Designing a minibinder for a restriction enzyme S subunit

The target is the S subunit of a type I restriction enzyme from Helicobacter pylori.

Target sequence: MHKIERLLQTLAPKGVEFRKLGEVCEIIRGKRVTKKEILDKGKYPVVSGGIGFMGYLNEYNREENTITIAQYGTAGFVNWQNQKFWANDVCFSVIPKETLINRYLYYVLTNMQNYLYSISNRSAIPYSISSNNIMQITIPIPPLEIQQEIVKILDAFTELNTELKARKKQYEYYQNMLLDFNDINQNHKDAKEKLAQKPYPKRLKTLLQTLAPKGVEFKTLEEVFEIKNGYTPSKNNPEFWKNGTIPWFRMEDIRENGRILKDSIQHITPKALKGKKLFPKNSIIISTTATIGEHALLIVDSLANQRFTFLSKKRIVILL

Starting binder: SREERKKQLEREKQYETDIMKALHKKMMRLAKEGDEKKLLETEIDYDYHMSEFAYISRELDKF

Modelled complex:
């Protein structure tokens, strides 16, 4: 975050331009294949209007690292194709011009996924979205060096998120923080809003500094963290709770005390651990249930209920 | 004739629409039941019919 702020001050002192997607990208329809032509097995997947593949071919019409948007079906669904593929005639490919890095654009568009659904026609099956409506979407166009830094950070978090079931809301949160250029462009916020204008970058920096004090290189979550689920000791056994001094966190503690937690409403005893180790201080918890994406940094040795996944320091390598 | 072609395409479009409506209901039921394998298979069938619908729709736009 510090590097991006410095780059913005240097490269975009007057703010970040917003442009229409159609001005900065080509949006290209694929080519129709019939059911008879599609194979159960083949070299290249066929991408159509669903989330999954429609089948396979032994030829392709699109290169790897291409953004797709479904025209029909899951209309407005933004995806990333990490291999060569055949785009069917209901699959738009979004190909940026030289002012945009395609991976940066992917992150911008996935951050806008709900907006894309909202501008789709869902009044009749099949659901549809027009290419004209897609072309009218405005997006931020920061200088390329800033795009590169954003991609570097978000790619690292994407790798961290692939193996944690509940991280989609957390991923969206970091996307919002890193892609929110409105604070940079806004010159008329009152003093109170200006004082609070960057809470998320400081929280991310605090989290990264807690986990990786000597430098950073992102790895998969399992390479960097011990990953454990919380649990709830039997509430019918007073030996687990009476006179307990070990914090035991639940969602109410985040709601009441925010995202940096040093104590909890409920406490457990050492017997409640049943020989298992506490999660060490500076662990991250991430909600996996009803409030998906809620997270906190725990600055105390503790436990939490089964609705959380704990990320505890093994070895922290972060690229920034 | 041109009029016969247009009417044939309109009938084919309605046929594909009816199938997609039935598959959509099936997908909603399968999602509630948590049957991910059958849901995926049904989504693939839906995609085939949706591609046909899209082709027919573009052909009708020529009229």
């Amino acid at each position: 975050m510090h590097k991006i702020e410095r780059l913005l001050q240097t490269l975009a002192p007057k703010g970040v331009e917003f442009r229409k997607l159609g001005e900065v990208c080509e949006i290209i329809r694929g080519k129709r294949v019939t059911k008879k032509e599609i194979l159960d097995k083949g070299k290249y997947p066929v991408v159509s209007g669903g989330i999954g593949f429609m089948g396979y071919l032994n030829e392709y019409n699109r290169e790897e690292n291409t953004i797709t948007i479904a025209q029909y079906g899951t209309a407005g669904f933004v995806n990333w194709q990490n291999q060569k593929f055949w785009a069917n005639d209901v699959c738009f490919s979004v190909i940026p011009k030289e002012t945009l890095i395609n991976r940066y654009l992917y992150y911008v568009l996935t951050n806008m996924q709900n907006y894309l659904y909202s501008i789709s026609n869902r009044s009749a099956i099949p659901y549809s979205i027009s290419s004209n409506n897609i072309m009218q979407i405005t997006i931020p166009i920061p200088p390329l060096e800033i795009q590169q830094e954003i991609v570097k950070i978000l790619d690292a978090f994407t790798e961290l998120n692939t193996e944690l079931k509940a991280r989609k809301k957390q991923y969206e949160y970091y996307q919002n923080m890193l892609l929110d250029f409105n604070d940079i462009n806004q010159n008329h916020k009152d003093a109170k809003e200006k004082l609070a204008q960057k809470p998320y970058p400081k929280r991310l920096k605090t989290l990264l500094q807690t986990l990786a004090p000597k430098g950073v290189e992102f790895k998969t979550l399992e390479e960097v963290f011990e990953i454990k689920n919380g649990y709830t000791p039997s509430k019918n056994n007073p030996e687990f709770w009476k006179n307990g001094t070990i914090p035991w966190f639940r969602m109410e503690d985040i709601r009441e005390n925010g995202r940096i937690l040093k104590d909890s409403i409920q406490h457990i005893t050492p017997k409640a651990l049943k020989g298992k180790k506490l999660f060490p201080k500076n662990s991250i918890i991430i909600s996996t249930t009803a409030t998906i994406g809620e997270h906190a940094l725990l600055i105390v040795d503790s436990l939490a209920n089964q609705r959380f996944t704990f990320l505890s320091k093994k070895r922290i390598v972060i690229l920034l | 004739s041109r009029e016969e072609r247009k009417k044939q395409l309109e009938r084919e479009k309605q046929y594909e629409t009816d199938i997609m409506k039935a598959l959509h209901k099936k997908m909603m039921r399968l999602a509630k039941e948590g049957d991910e394998k059958k849901l995926l298979e049904t989504e693939i069938d839906y995609d085939y019919h949706m591609s046909e619908f899209a082709y027919i729709s573009r052909e009708l736009d020529k009229f």

Every structure and binding outcome described here is computed rather than measured.

Variant 1. Q: What does A54R, a long, positive side chain on the binder's second helix, do to the starting design? A: It performs about the same in silico and is not kept. Ala54 rests against target Tyr72. Arg54 keeps that contact, hydrogen-bonds to the tyrosine and reaches target Val90. Elsewhere, binder Glu43 and Asp47 gain hydrogen bonds, but binder Met50 loses target Gly49 and binder Phe53 loses Tyr72, so gains and losses may cancel.

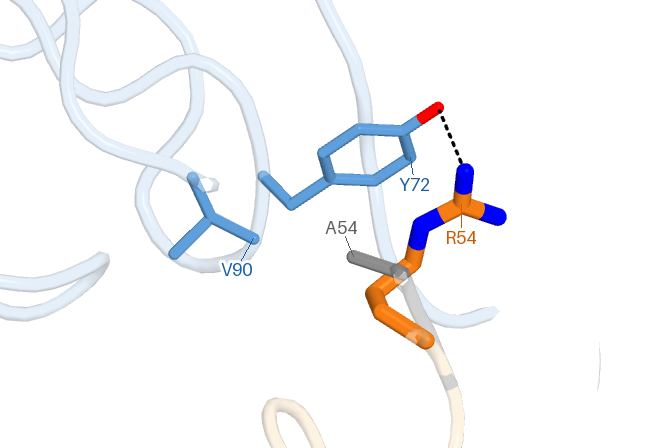
A54R beside target Tyr72 and Val90, with the old side chain gray, the new one orange and target residues blue. Throughout, dashed lines are the polar contacts of just the one model drawn; a bond that most other predictions lack is treated as absent in the text.

Variant 2. Q: How does M50F+R58P, both on the second helix, fare? A: This variant underperforms the starting design by a wide margin in silico. Met50 had nestled among target Gly49, Tyr72, Gly73 and Pro126, and Arg58 had formed a salt bridge with target Asp89. No reliable binding arrangement is predicted for the variant. A rigid ring might crowd the site, while proline removes the charge and can disrupt a helix, but their effects cannot be separated.

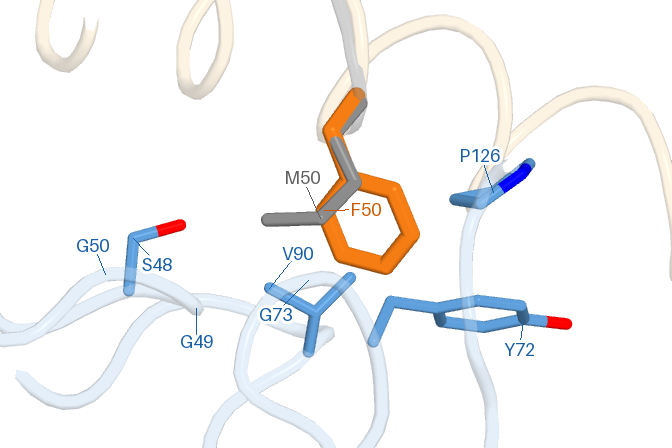
M50F laid onto the earlier design's pose, with target Ser48, Gly49, Gly50, Tyr72, Gly73, Val90 and Pro126.

Variant 3. Q: What about the neighbouring replacements F53M+A54D? A: In silico, the pair greatly underperforms the starting design. Both original residues lay against target Tyr72, and Phe53 also met target Pro126. The variant cannot be placed with confidence, so its contacts are unknown. Losing the aromatic ring could be costly, as could bringing a negative charge near target Asp89.

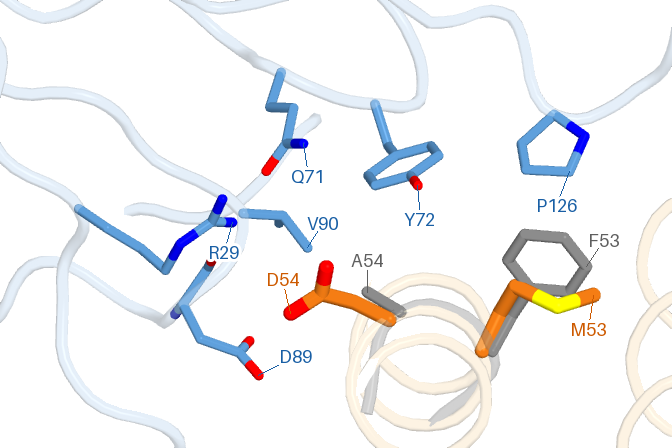
F53M+A54D laid onto the earlier design's pose, with target Arg29, Gln71, Tyr72, Asp89, Val90 and Pro126.

Variant 4. Q: What happens when F53L+Y55Q replaces two aromatic residues on the second helix? A: The variant underperforms in silico, leaving the starting design as the running best. Phe53 had covered target Tyr72 and Pro126, while Tyr55 lay along target Arg32. Leucine and glutamine may supply less flat packing surface, but the predicted placement is too uncertain to show this.

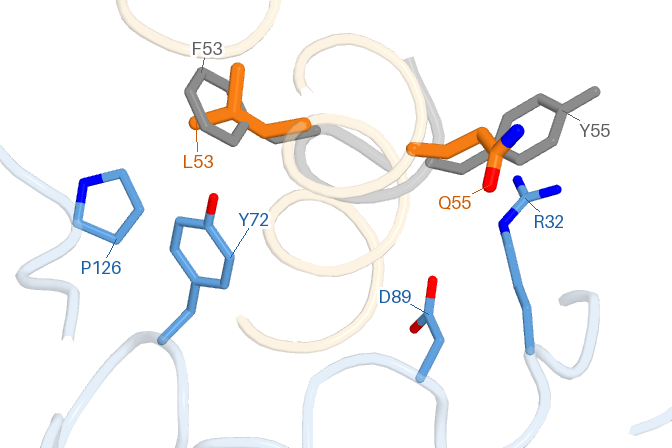
F53L+Y55Q with target Arg32, Tyr72, Asp89 and Pro126.

Variant 5. Q: How does an acidic replacement, Y55D, do on its own? A: It comes out about level in silico and is not adopted. Asp55 trades the tyrosine's packing against target Arg32 for a salt bridge, but also sits near the like-charged target Asp89. Attraction and repulsion may offset each other. The binder also shifts, so that its His24 and Tyr46 leave target Ile125 while its Thr17, Leu40 and Ile44 find new contacts.

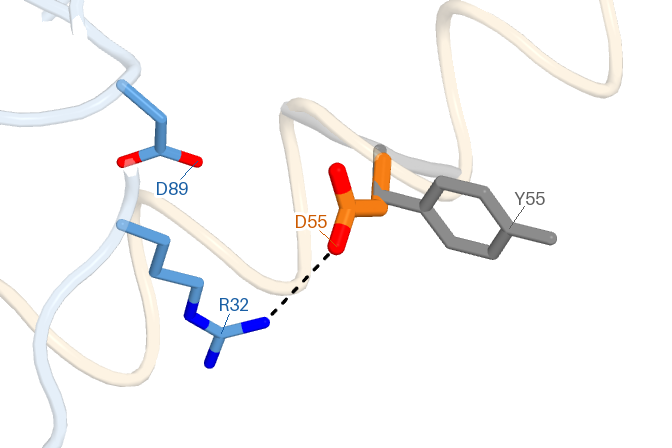
Y55D with target Arg32 and Asp89, the old binder laid onto the new pose.

Variant 6. Q: What follows from Y46R+Y48F, on the second helix? A: This pair outperforms the starting design by a large margin in silico and becomes the running best. Tyr46 had touched target Ile125, whereas Arg46 lies against target Gly73. Phe48 retains the tyrosine's contacts with target Lys35 and Met54 and adds Ile38, suggesting that a ring without a hydroxyl suits this largely nonpolar patch. Binder His24 also gains target Tyr127, and binder Glu43 hydrogen-bonds to the backbone of target Ile51. Neither replacement is tested alone, so the credit belongs to the pair.

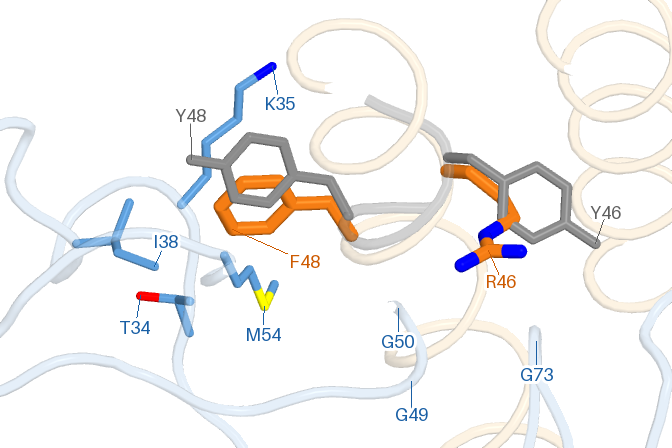
Y46R+Y48F with target Thr34, Lys35, Ile38, Gly49, Gly50, Met54 and Gly73.

Variant 7. Q: What does shortening a side chain with M50A do? A: The variant outperforms the running best in silico and takes its place. Met50 had contacted target Gly49, Tyr72, Gly73 and Pro126, while Ala50 only grazes target Tyr72 and Val90. Binder Glu43 loses its backbone hydrogen bonds to the target, but binder Arg46 now hydrogen-bonds to target Thr74, and binder Asp47 to target Ser48. The smaller residue may let the helix settle so that its polar neighbours reach these partners.

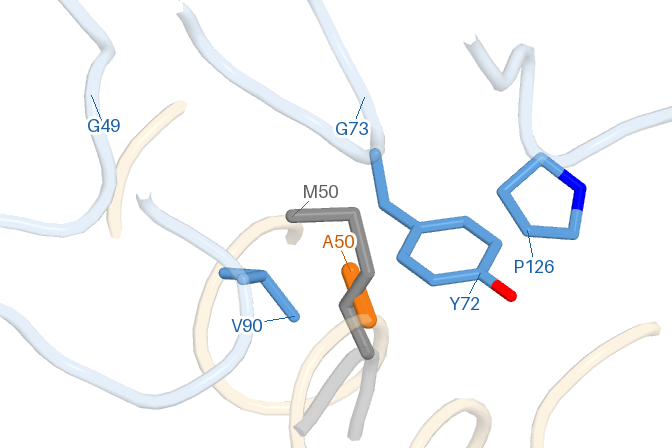
M50A with target Gly49, Tyr72, Gly73, Val90 and Pro126.

Variant 8. Q: How does H24L+R58K, one replacement on each helix, compare? A: It underperforms the running best in silico. His24 had leaned on target Ile125 and Tyr127, which Leu24 scarcely reaches. Lys58 keeps the positive charge but makes no lasting contact, so the salt bridge to target Asp89 disappears. Arginine's reach and broad charged tip may matter here, although either replacement could account for the decline.

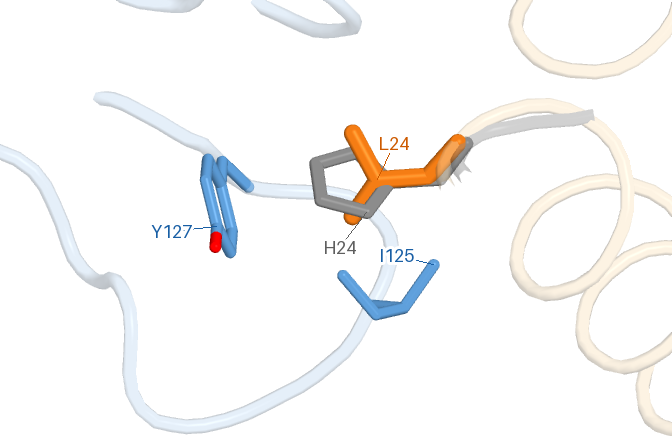
H24L with target Ile125 and Tyr127, the old binder laid onto the new pose.

Variant 9. Q: And M28K+Y55Q? A: The result is essentially unchanged in silico, and the running best stays. Position 28, on the binder's first helix, has no persistent target contact as either methionine or lysine. Gln55 lies against target Arg32 as the tyrosine did. This tolerance hints that F53L caused the loss in variant 4, though the surrounding design has since changed.

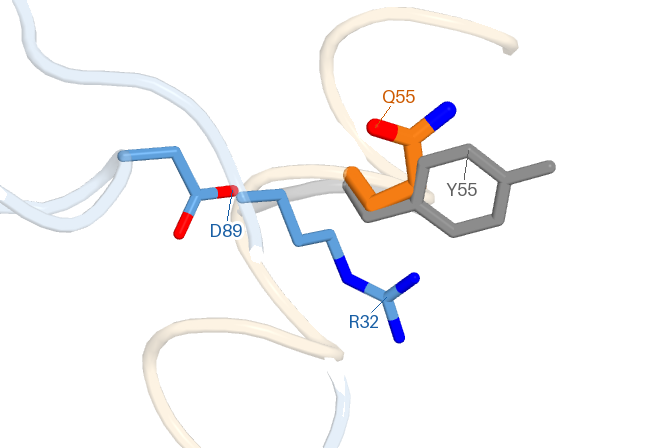
Y55Q with target Arg32 and Asp89.

Variant 10. Q: What if I44Y+F48S moves an aromatic ring one turn along the second helix? A: In silico, it underperforms the running best. Ile44 had touched target Gly52, whereas Tyr44 reaches target Lys35 and Met54. Ser48 merely brushes those two and loses the phenylalanine's contact with target Ile38. A ring at position 44 apparently does not substitute for one at 48, though the replacements are not tested separately.

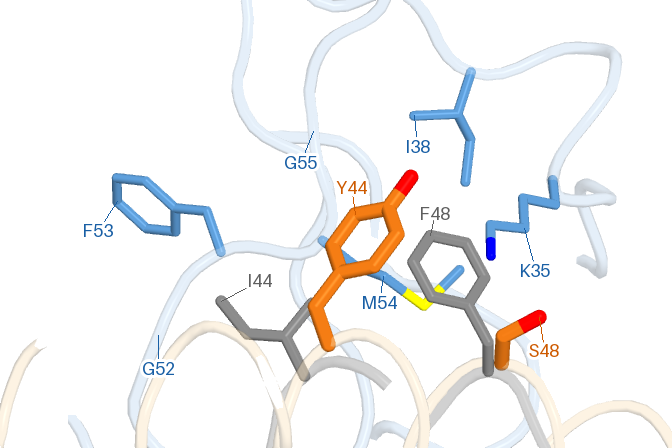
I44Y+F48S with target Lys35, Ile38, Gly52, Phe53, Met54 and Gly55.

Variant 11. Q: What comes of adding a hydroxyl with F53Y? A: The variant roughly matches the running best in silico and is not carried forward. Tyr53 sits against target Tyr72 and Pro126 just as binder Phe53 does. The shared ring seems to do the work, with the hydroxyl finding no hydrogen-bond partner on the target.

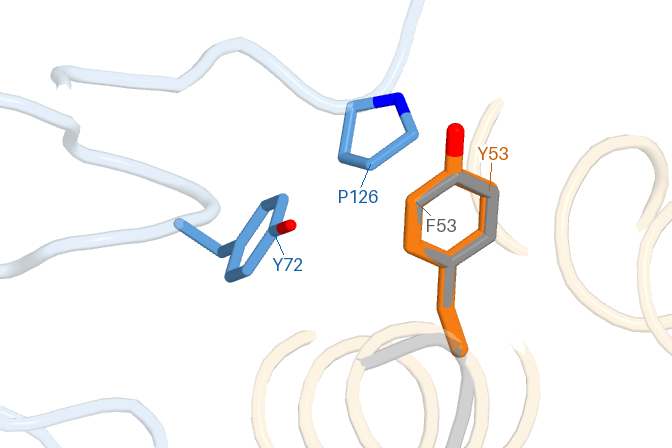
F53Y with target Tyr72 and Pro126.

Variant 12. Q: How does L40M+R58L, toward opposite ends of the second helix, turn out? A: The pair underperforms the running best in silico. Met40 loses the leucine's contact with target Ile51. Leu58 only skims target Arg29 and cannot form a salt bridge with target Asp89, and the binder shifts. Removing the repulsion between binder Arg58 and target Arg29 seems insufficient to repay these combined losses.

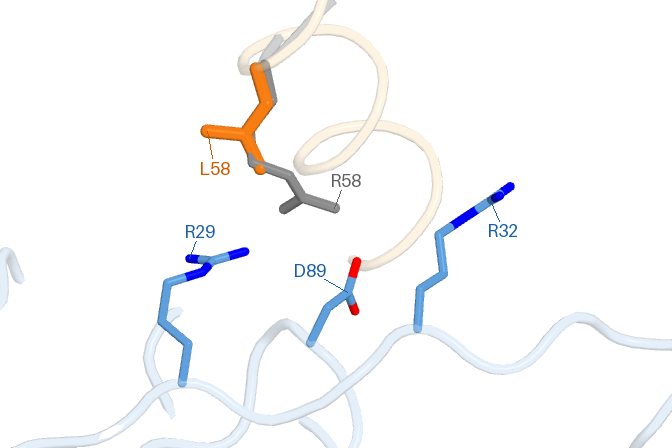
R58L with target Arg29, Arg32 and Asp89.

Variant 13. Q: What is the effect of R46T+D47Y, which replaces two adjacent charges? A: Against the running best, it underperforms in silico. Arg46 had contacted target Gly73 and hydrogen-bonded to Thr74, but the shorter Thr46 holds neither. Tyr47 takes up a bond to Thr74 and spreads over target Ser48, Gly50 and Met54, yet lacks the aspartate's hydrogen bond to Ser48. Binder Arg58 also loses its packing against target Asp89. The original polar pair appears to fit better, despite the tyrosine's wider reach.

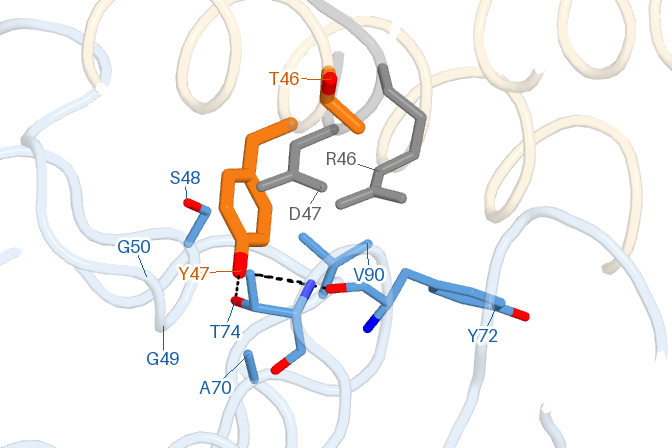
R46T+D47Y with target Ser48, Gly49, Gly50, Ala70, Tyr72, Thr74 and Val90.

Variant 14. Q: What does K21V+H24W do on the first helix? A: This variant underperforms the running best in silico. Val21 touches target Ile125 as the lysine did, while Trp24 keeps the histidine's contact with Ile125 but loses target Tyr127. Binder Asp47 also leaves target Ser48 as binder Glu43 regains backbone hydrogen bonds to the target. A similar exchange accompanies variants 8, 10 and 12, and may signal a less favorable seating of the second helix.

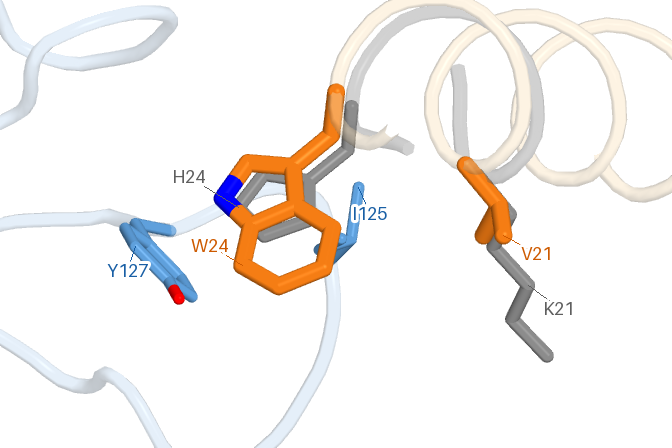
K21V+H24W with target Ile125 and Tyr127.

The best design overall is variant 7, which carries Y46R+Y48F+M50A. It far outperforms the starting design in silico, and its interface is predicted with confidence.

Final binder: SREERKKQLEREKQYETDIMKALHKKMMRLAKEGDEKKLLETEIDRDFHASEFAYISRELDKF

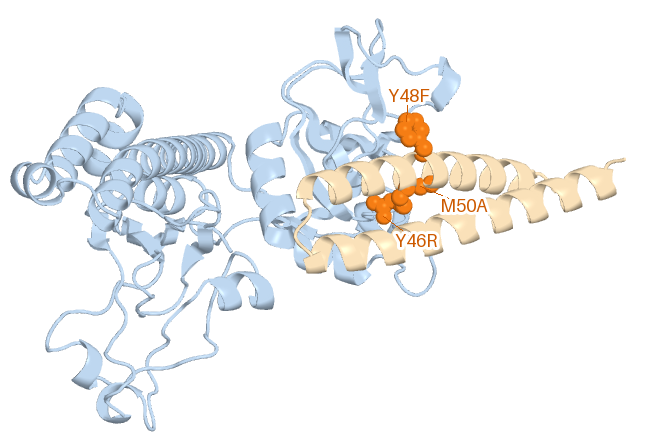
The whole final complex, with the target pale blue, the binder pale orange and side chains that differ from the start as orange spheres.

What, then, does this target want from a binder? The predictions favor a second helix that combines nonpolar packing with well-placed polar groups. Binder Phe48, against target Lys35, Ile38 and Met54, is favored together with binder Arg46, which reaches target Gly73 and Thr74. Alanine is preferred to methionine at binder position 50, possibly because it helps Arg46 and Asp47 hydrogen-bond to target Thr74 and Ser48.

Farther along, the predictions support phenylalanine or tyrosine at binder position 53, against target Tyr72 and Pro126, and arginine at 58 for target Asp89. On the first helix, they support histidine at 24 for target Ile125 and Tyr127. The losses behind these three preferences all come from paired replacements, so each is tentative. Binder Ser51 and Glu52 bond to target Asp89 and Arg32 respectively but are never varied, while binder position 55 accepts tyrosine, glutamine or aspartate, and 54 accepts alanine or arginine.

The combinations most strongly disfavored are a bulky ring at binder position 50 with proline at 58, and methionine at 53 with an acid at 54. Variants that give up the binder's Phe48, Arg58 or the Arg46 and Asp47 pair also do worse in the predictions, even when they gain other contacts.